Nanobody design against a bacteriophage protein from Serratia

The target is a bacteriophage protein from Serratia, or possibly one domain of it: MIISEIPLTPNNQRFRISLGGKVVNMCIQWRGVAGWTLDLTDEAGGAMAYGLPLVPGRDLLGQFRHLGINGMLVVASDVTAEEYPTKDNLGIGSHLYFVEV

The starting nanobody, numbered sequentially along its chain, is: QVQLQESGGGLVQAGGSLRLSCAVSGSNFLIYYMDWYRQAPGKQRELVASLGILDRTYYADSVKGRFTITRDNAKNTVYLQMNSLKPEDTAVYYCHAAAIDLDGDGPAEHYWGQGTQVTVSS

The predicted pose of the binder on its target:
């Protein structure tokens, strides 16, 4: 089991990243009351998953195993499993991790 | 199922030290928090120390600098080293774990030990 942090800032951002050997484009956006969300597209811009809320304490890809991403995306704060990332603490007091089994 | 067993509690004089242990056993969940909580008589259970993903630590202000949480992965054991103990540290101490089922997408699952008594006399 290998755990790595996907470094984020408390800003809307997009970047390319390799997740378990699959290269994807990741987009992180603050959506107000909906909180932080994640979009994934393939290298050609094809949709993989849109509008995934950064719900703490669970695998964000649990319903998306068909996407061929070999690993889990987990959001966790420094304090408790239930704390959602806030507008200002993403990447600071709350973190996005990739877990390879 | 994850099972947690605390040990190392006891009676100690103020200014002394104790080390609590929490042995972890069970299935292959991803355990991403190992914590110590405490509960004094008539008070609510409070978080004392947390060891999170990539060994990120948190300490309550009342114990910062005196308590240290560590883990030994070879023994599947988490420790709470308690130094400079005060009578206000008297409580039942509980080991706690938060885990993700590797096959599921549900919320984090929470596991508790039975507790171990720490009593600090003046």
């Amino acid at each position: 089991m290998i755990i790595s942090e996907i470094p984020l800032t408390p800003n809307n951002q997009r970047f390319r990243i390799s997740l378990g050997g699959k290269v994807v484009n990741m987009c992180i956006q603050w959506r107000g009351v909906a909180g932080w969300t994640l979009d994934l597209t393939d290298e050609a811009g094809g949709a993989m998953a849109y509008g995934l809320p950064l719900v703490p304490g669970r695998d964000l890809l649990g319903q998306f195993r068909h996407l061929g991403i070999n690993g889990m995306l987990v959001v966790a704060s420094d304090v408790t499993a239930e704390e959602y990332p806030t507008k200002d603490n993403l990447g600071i007091g709350s973190h996005l991790y990739f877990v390879e089994v | 199922q994850v099972q947690l067993q605390e040990s190392g509690g006891g009676l100690v004089q103020a200014g002394g030290s104790l080390r609590l242990s929490c042995a972890v056993s069970g299935s292959n969940f991803l355990i991403y928090y190992m914590d110590w909580y405490r509960q004094a008589p008539g008070k609510q259970r409070e978080l004392v120390a947390s060891l999170g993903i990539l060994d990120r630590t948190y300490y309550a202000d009342s114990v910062k600098g005196r308590f240290t949480i560590t883990r030994d992965n070879a023994k599947n054991t988490v420790y709470l080293q308690m130094n400079s103990l005060k009578p206000e540290d008297t409580a039942v101490y509980y080991c706690h774990a938060a885990a993700i089922d590797l096959d599921g997408d549900g919320p984090a699952e929470h596991y508790w030990g039975q507790g171990t008594q720490v009593t600090v006399s003046s």

Every structure and effect described here is a computer prediction, and no binding was measured.

1. What happens when the nanobody's CDR1 takes the replacement Leu30Ile? It underperforms the starting design in silico. Leucine lies against the target's Met1, Met72 and Val99, whereas isoleucine reaches only the two methionines. A few CDR3 contacts also disappear. The side chains are equally large and hydrophobic, so shape is the likely issue: isoleucine branches closer to the backbone and may fit this patch less well. The start remains the working design.

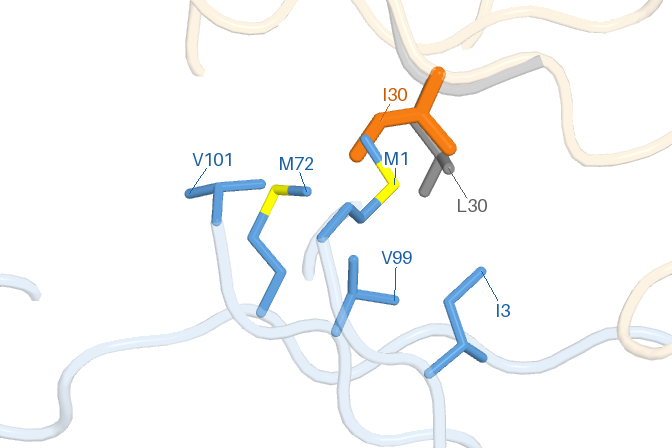
Leu30Ile near target Met1, Met72 and Val99, with the old side chain in gray, the new one in orange and target residues in blue. Dashes in these pictures mark polar contacts in a single prediction; the text counts only contacts that most of the models share.

2. How does Arg56Tyr + Tyr58Phe + Pro107Trp, spanning CDR2 and CDR3, fare? The combination is predicted to be harmful and is dropped. Arg56 forms a salt bridge with target Glu5 and a hydrogen bond to target Tyr97. Tyrosine hydrogen-bonds to Glu5 and adds contact with target Asp78, but has no positive charge to offer these acids. Phe58 still meets target Val79, and Trp107 leans on target Arg58. The lost charge pair is a plausible cost, though this step cannot separate the three replacements.

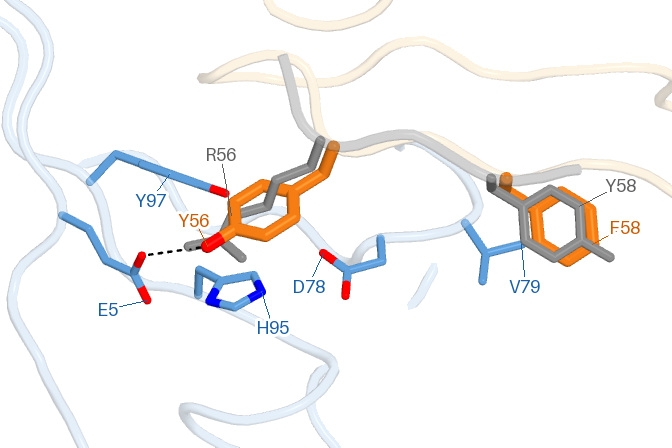
Arg56Tyr and Tyr58Phe with target Glu5, Asp78, Val79, His95 and Tyr97.

3. What does removing a hydroxyl from CDR1 with Tyr32Phe do? This version outperforms in silico and becomes the working design. Tyrosine hydrogen-bonds to the backbone of target Gly57 and contacts Gly57, Ala76 and Ala81. Phenylalanine gives up that bond and trades Ala81 for target Val74, which the binder's Leu30 now reaches too. A fully nonpolar ring probably settles better among these small hydrophobic residues, enough to outweigh the missing bond.

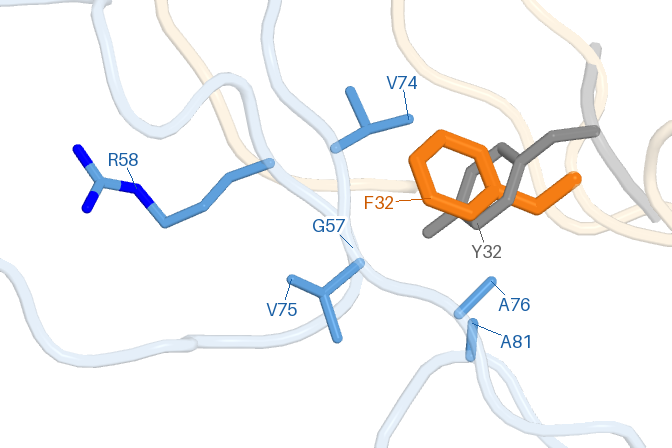
Tyr32Phe among target Gly57, Val74, Ala76 and Ala81.

4. Does Asp103Tyr in CDR3 make a difference? It is predicted to be harmless, with no clear benefit, and is not taken up here. The aspartate has no stable contact, and the tyrosine only grazes target Val101. A position so peripheral can apparently hold either an acid or a ring.

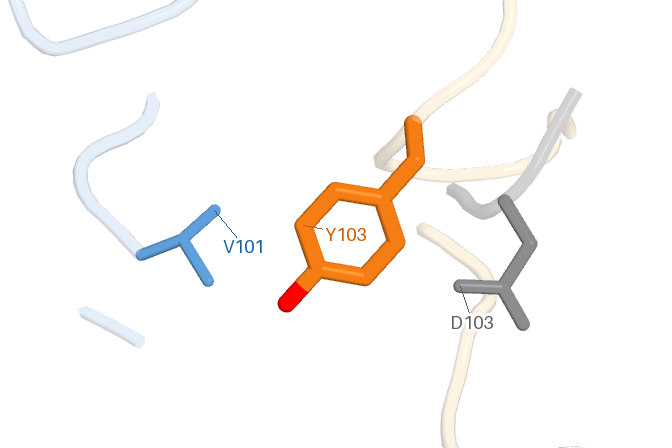
Asp103Tyr beside target Val101.

5. What about Ala98Ser, near the base of CDR3? In silico it runs level with the working design, which stays unchanged. Alanine just brushes target Ala81, and serine makes no lasting contact. Exchanging one small side chain for another seems to disturb little here.

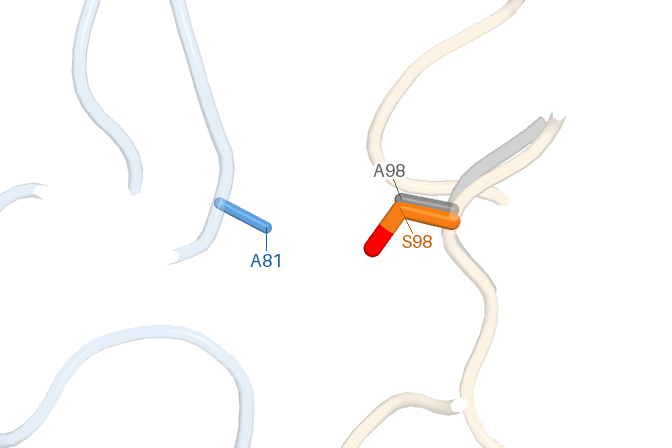
Ala98Ser near target Ala81.

6. How does the design respond to Phe32Arg + Ser50Leu + Tyr58Asp in CDR1 and CDR2? It underperforms badly in silico, and the set is discarded. The nanobody can no longer be placed reliably on the target, so the new contacts are unknown. Previously, Phe32 covered target Gly57, Val74 and Ala76, Tyr58 rested on target Val79, and Ser50 skimmed target Asp78 and Val79. Putting charges at two hydrophobic contacts could be costly, as could the added bulk at position 50.

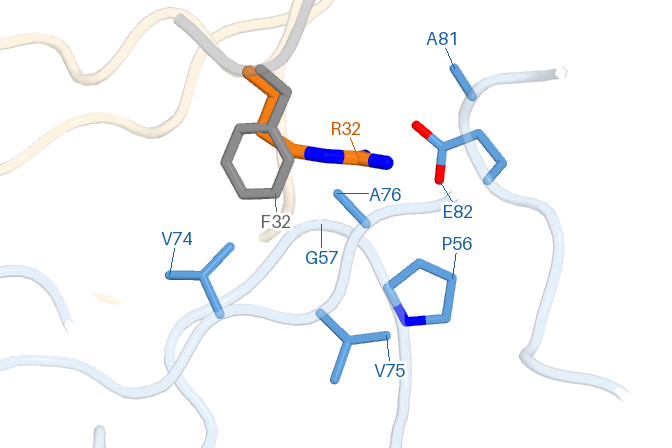
Phe32Arg with target Gly57, Val74, Ala76 and Ala81.

7. What comes of Met34Ile + Ala98Ser + Asp103Tyr, in CDR1 and CDR3? Together they are predicted to be helpful, and all three enter the working design. Neither residue at position 34 has a steady hold on the target. Ser98 lightly touches target Ala81, Tyr103 grazes target Arg65, and the binder's Leu102 gains target Met1. These small shifts hardly explain the gain. Since the two CDR3 replacements were neutral separately, Ile34 may help by supporting its loop from within, but it is never tested alone.

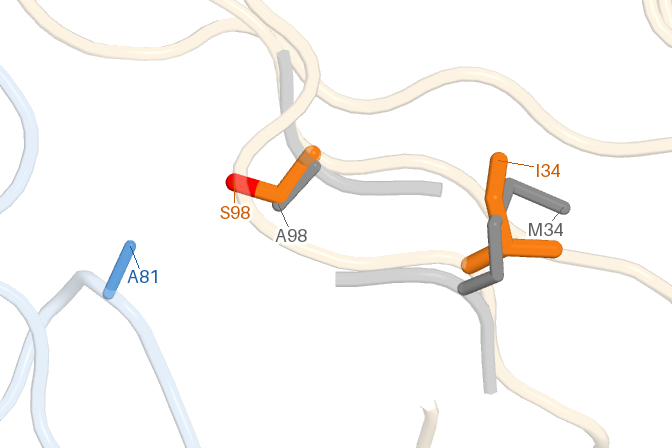
Ala98Ser and Met34Ile, with target Ala81.

8. Does reversing a CDR3 charge with Glu109Lys matter? The replacement is predicted to be harmless but no improvement, so Glu109 stays. Neither side chain engages the target consistently, which probably leaves the charge with little to act on.

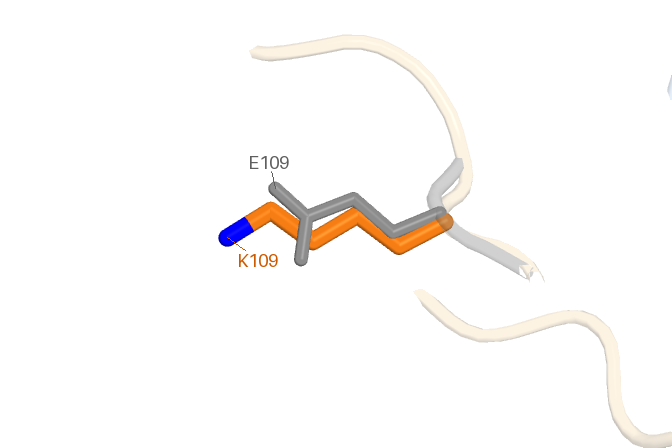
Glu109Lys, with no target residue close enough to be drawn.

9. Where does Phe32Ile + Ile100Tyr + Tyr103Ala, across CDR1 and CDR3, lead? It underperforms in silico and is set aside. Ile100 contacted only target Arg58, while Tyr100 hydrogen-bonds to the backbone of target Gly57 and Arg58 and extends to Met72 and Val74. However, Ile32 retains only a faint touch on target Ala76, and Ala103 loses contact altogether. New bonds in CDR3 may be too little to compensate for the missing CDR1 ring.

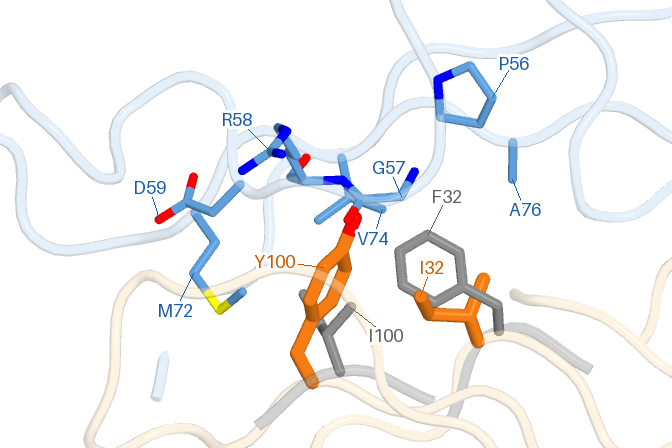
Ile100Tyr and Phe32Ile with target Gly57, Arg58, Met72, Val74 and Ala76.

10. What is the effect of Ser98Asp in CDR3? It is predicted to be very harmful, and serine is retained. Both side chains make only slight contact with target Ala81, and the one loss is a hydrogen bond from the binder's Arg56 to target His95. The contacts do not account for so large a drop. Aspartate may be poorly hydrated in this spot, or repelled by the target's Glu82, next in the chain to Ala81.

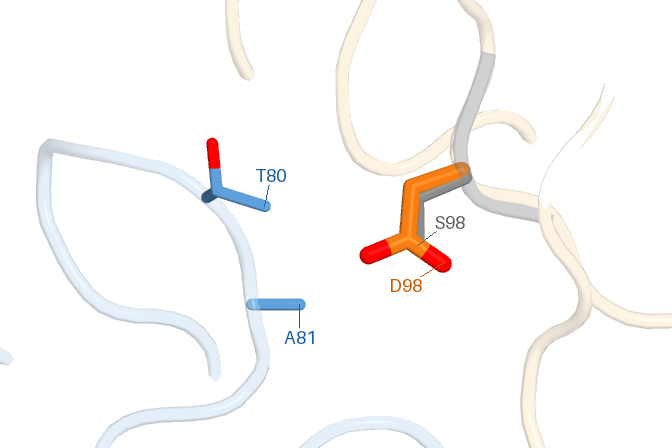
Ser98Asp near target Thr80 and Ala81.

11. How does Leu54Trp play out in CDR2? The design underperforms by a wide margin in silico, so Leu54 stays. Leucine sits against target Ile3 and Tyr97. Tryptophan leaves Tyr97 and lies along the strand formed by Ile3, Ser4 and Glu5. Meanwhile, the binder's Leu30 loses target Met72 and Val74, and Phe32 loses target Ala76. The larger ring seems not to fit the leucine's place, and may shift CDR1 off its own patch.

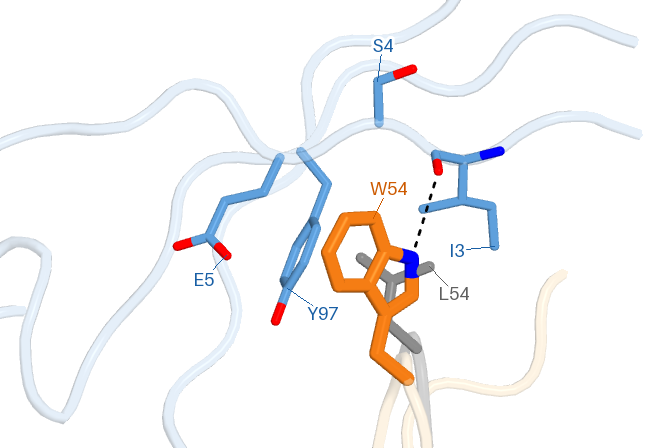
Leu54Trp with target Ile3, Ser4, Glu5 and Tyr97.

12. What follows from Phe32Tyr + Ile53Ala + Tyr103Ser, one in each CDR? The trio is predicted to be strongly harmful and is not kept. Tyr32 again meets target Ala81 instead of Val74, undoing the change from step 3. Ala53 keeps target Tyr97 but falls short of Ile3, and Ser103 has no regular partner. Thinner hydrophobic coverage at two sites is a reasonable explanation.

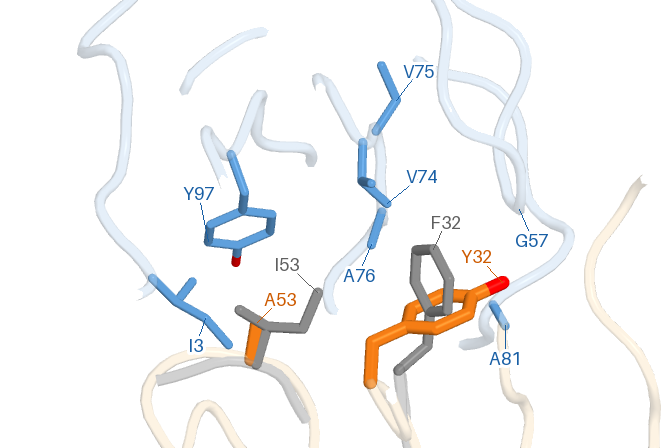
Phe32Tyr and Ile53Ala with target Ile3, Gly57, Val74, Ala76, Ala81 and Tyr97.

13. And Tyr33Leu + Ile53Gly + Leu102Phe, also spread over the three CDRs? In silico this underperforms severely, leaving the working design as it is. Leu33 still contacts target Thr80 and Ala81, but loses Val79 and the tyrosine's hydrogen bonds to the backbone of Ser77, Thr80 and Ala81. Gly53 abandons target Ile3 and scarcely reaches Tyr97. Phe102 keeps target Met1 and Met72 but loses Val101. Each position sheds contact, so all three may contribute.

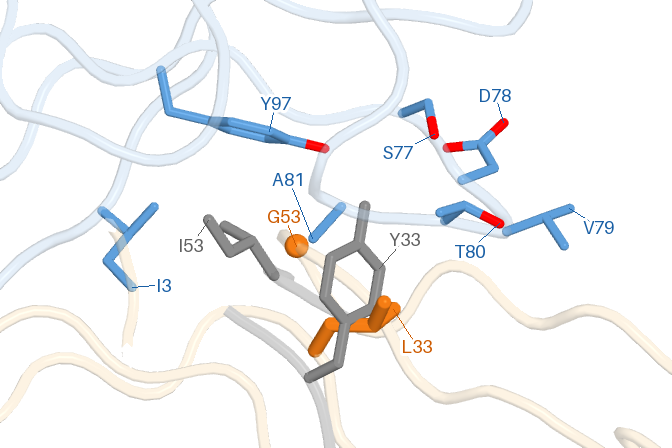
Tyr33Leu and Ile53Gly with target Ile3, Ser77, Val79, Thr80, Ala81 and Tyr97.

14. How does Leu30Tyr + Phe32Leu + Leu102Asp, in CDR1 and CDR3, compare? It is predicted to be highly harmful and goes no further. Tyr30 picks up target Met1 and Ile3 while losing Val74, and Leu32 keeps only target Gly57. Asp102 hardly meets target Met1 and Met72, which the leucine covered along with Val101. A carboxylate is a poor chemical match for methionines, and the uncovering of Val74 and Ala76 probably adds to the cost.

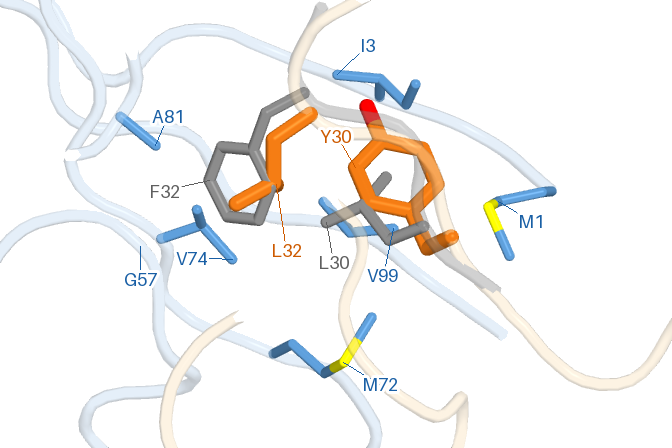
Leu30Tyr and Phe32Leu with target Met1, Ile3, Gly57, Met72, Val74 and Val99.

15. What does Leu102Pro + Gly106Ala + Ala108Ile, all within CDR3, bring? The result underperforms heavily in silico and is rejected. Pro102 keeps the leucine's partners, target Met1, Met72 and Val101, while Ala106 loses the glycine's slight contact with target Gly57 and Arg58. Ile108 reaches target Ala81 but lacks the backbone-to-backbone hydrogen bond that Ala108 makes with target Gly57. All three replacements restrict backbone geometry, so the loop may struggle to take the shape that bond requires.

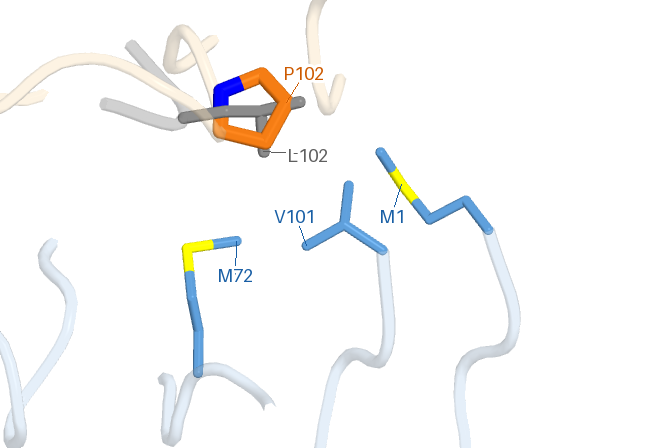
Leu102Pro against target Met1, Met72 and Val101.

16. What happens with Tyr33Phe in CDR1? It is predicted to be helpful and joins the working design. The tyrosine's hydrogen bonds to the target backbone disappear, but phenylalanine keeps Val79, Thr80 and Ala81 and adds Ala76 and Asp78. The binder's Pro107 also comes to rest on target Arg58. Without a hydroxyl to accommodate, the ring may lie more fully along this loop. This also suggests that missing hydrogen bonds alone do not explain step 13.

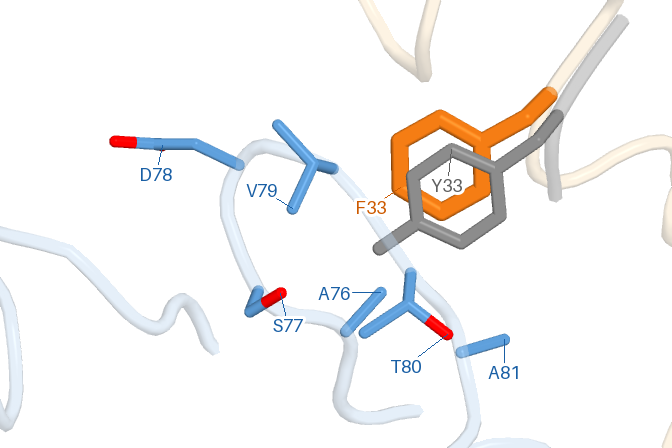
Tyr33Phe along target Ala76, Asp78, Val79, Thr80 and Ala81.

17. How does Phe32Ala + Ser98Arg + Tyr103Asp, in CDR1 and CDR3, turn out? It underperforms sharply in silico and is not adopted. Arg98 gains a salt bridge with target Glu82, and Asp103 remains peripheral near target Arg65. Ala32, however, loses all the ring's contacts with target Gly57, Val74, Ala76 and Ala81, and the binder's Phe33 slips off target Asp78 and Val79. The salt bridge apparently cannot offset that loss, though the bulky arginine could itself be disruptive.

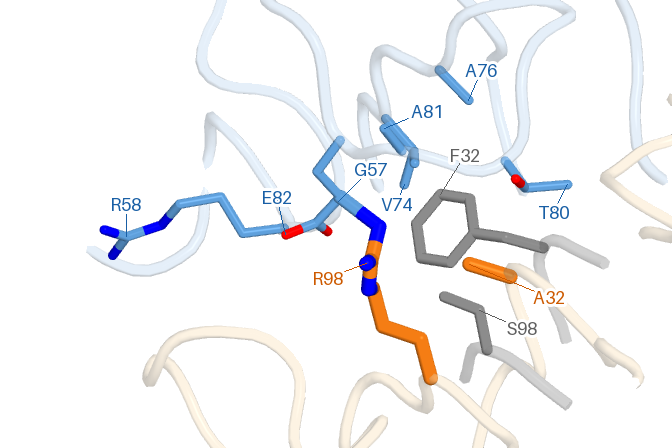
Phe32Ala and Ser98Arg with target Gly57, Val74, Ala76, Ala81 and Glu82.

The best design is the one from step 16, carrying Tyr32Phe + Tyr33Phe + Met34Ile + Ala98Ser + Asp103Tyr. It far outperforms the start in silico, and its interface is predicted with confidence. Its sequence is: QVQLQESGGGLVQAGGSLRLSCAVSGSNFLIFFIDWYRQAPGKQRELVASLGILDRTYYADSVKGRFTITRDNAKNTVYLQMNSLKPEDTAVYYCHASAIDLYGDGPAEHYWGQGTQVTVSS

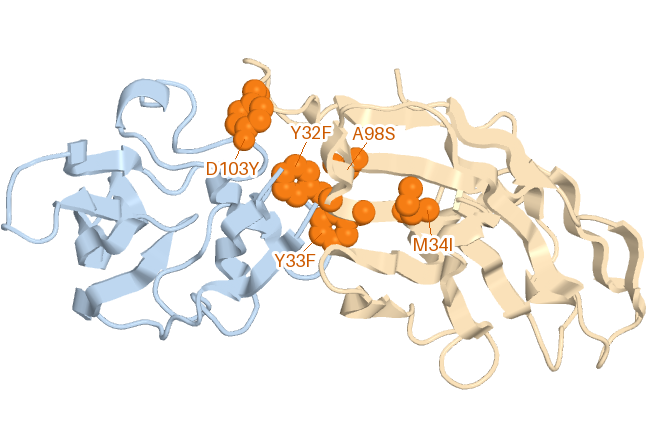
The final complex, with the target in pale blue, the binder in pale orange and the side chains that differ from the start as orange spheres.

For this target, the predictions favor closely fitted hydrophobic side chains, above all two nonpolar rings in CDR1. The binder's Phe32 covers target Gly57, Val74, Ala76 and Ala81, and Phe33 follows the target from Ala76 to Ala81. Each is preferred to tyrosine despite forming no side-chain hydrogen bond. Around them, the predictions favor medium-sized aliphatic residues: Leu30 on target Val74 and Val99, Ile53 and Leu54 on target Ile3 and Tyr97, and Leu102 on target Met1 and Val101.

The binder's Tyr58 on target Val79 also looks worth preserving, as do three polar links: binder Arg56 to target Glu5 and Tyr97, the backbone of binder Ala108 to target Gly57, and binder His110 to target Glu82. None of these is tested by itself. Binder position 98 does well with a small, uncharged residue, while 103 and 109 appear tolerant.

Single replacements argue against isoleucine at binder position 30, tryptophan at 54 and aspartate at 98. Less directly, the combinations argue against removing the ring at 32 or 33, shrinking 53, putting charges on the hydrophobic patches, or constraining the CDR3 backbone.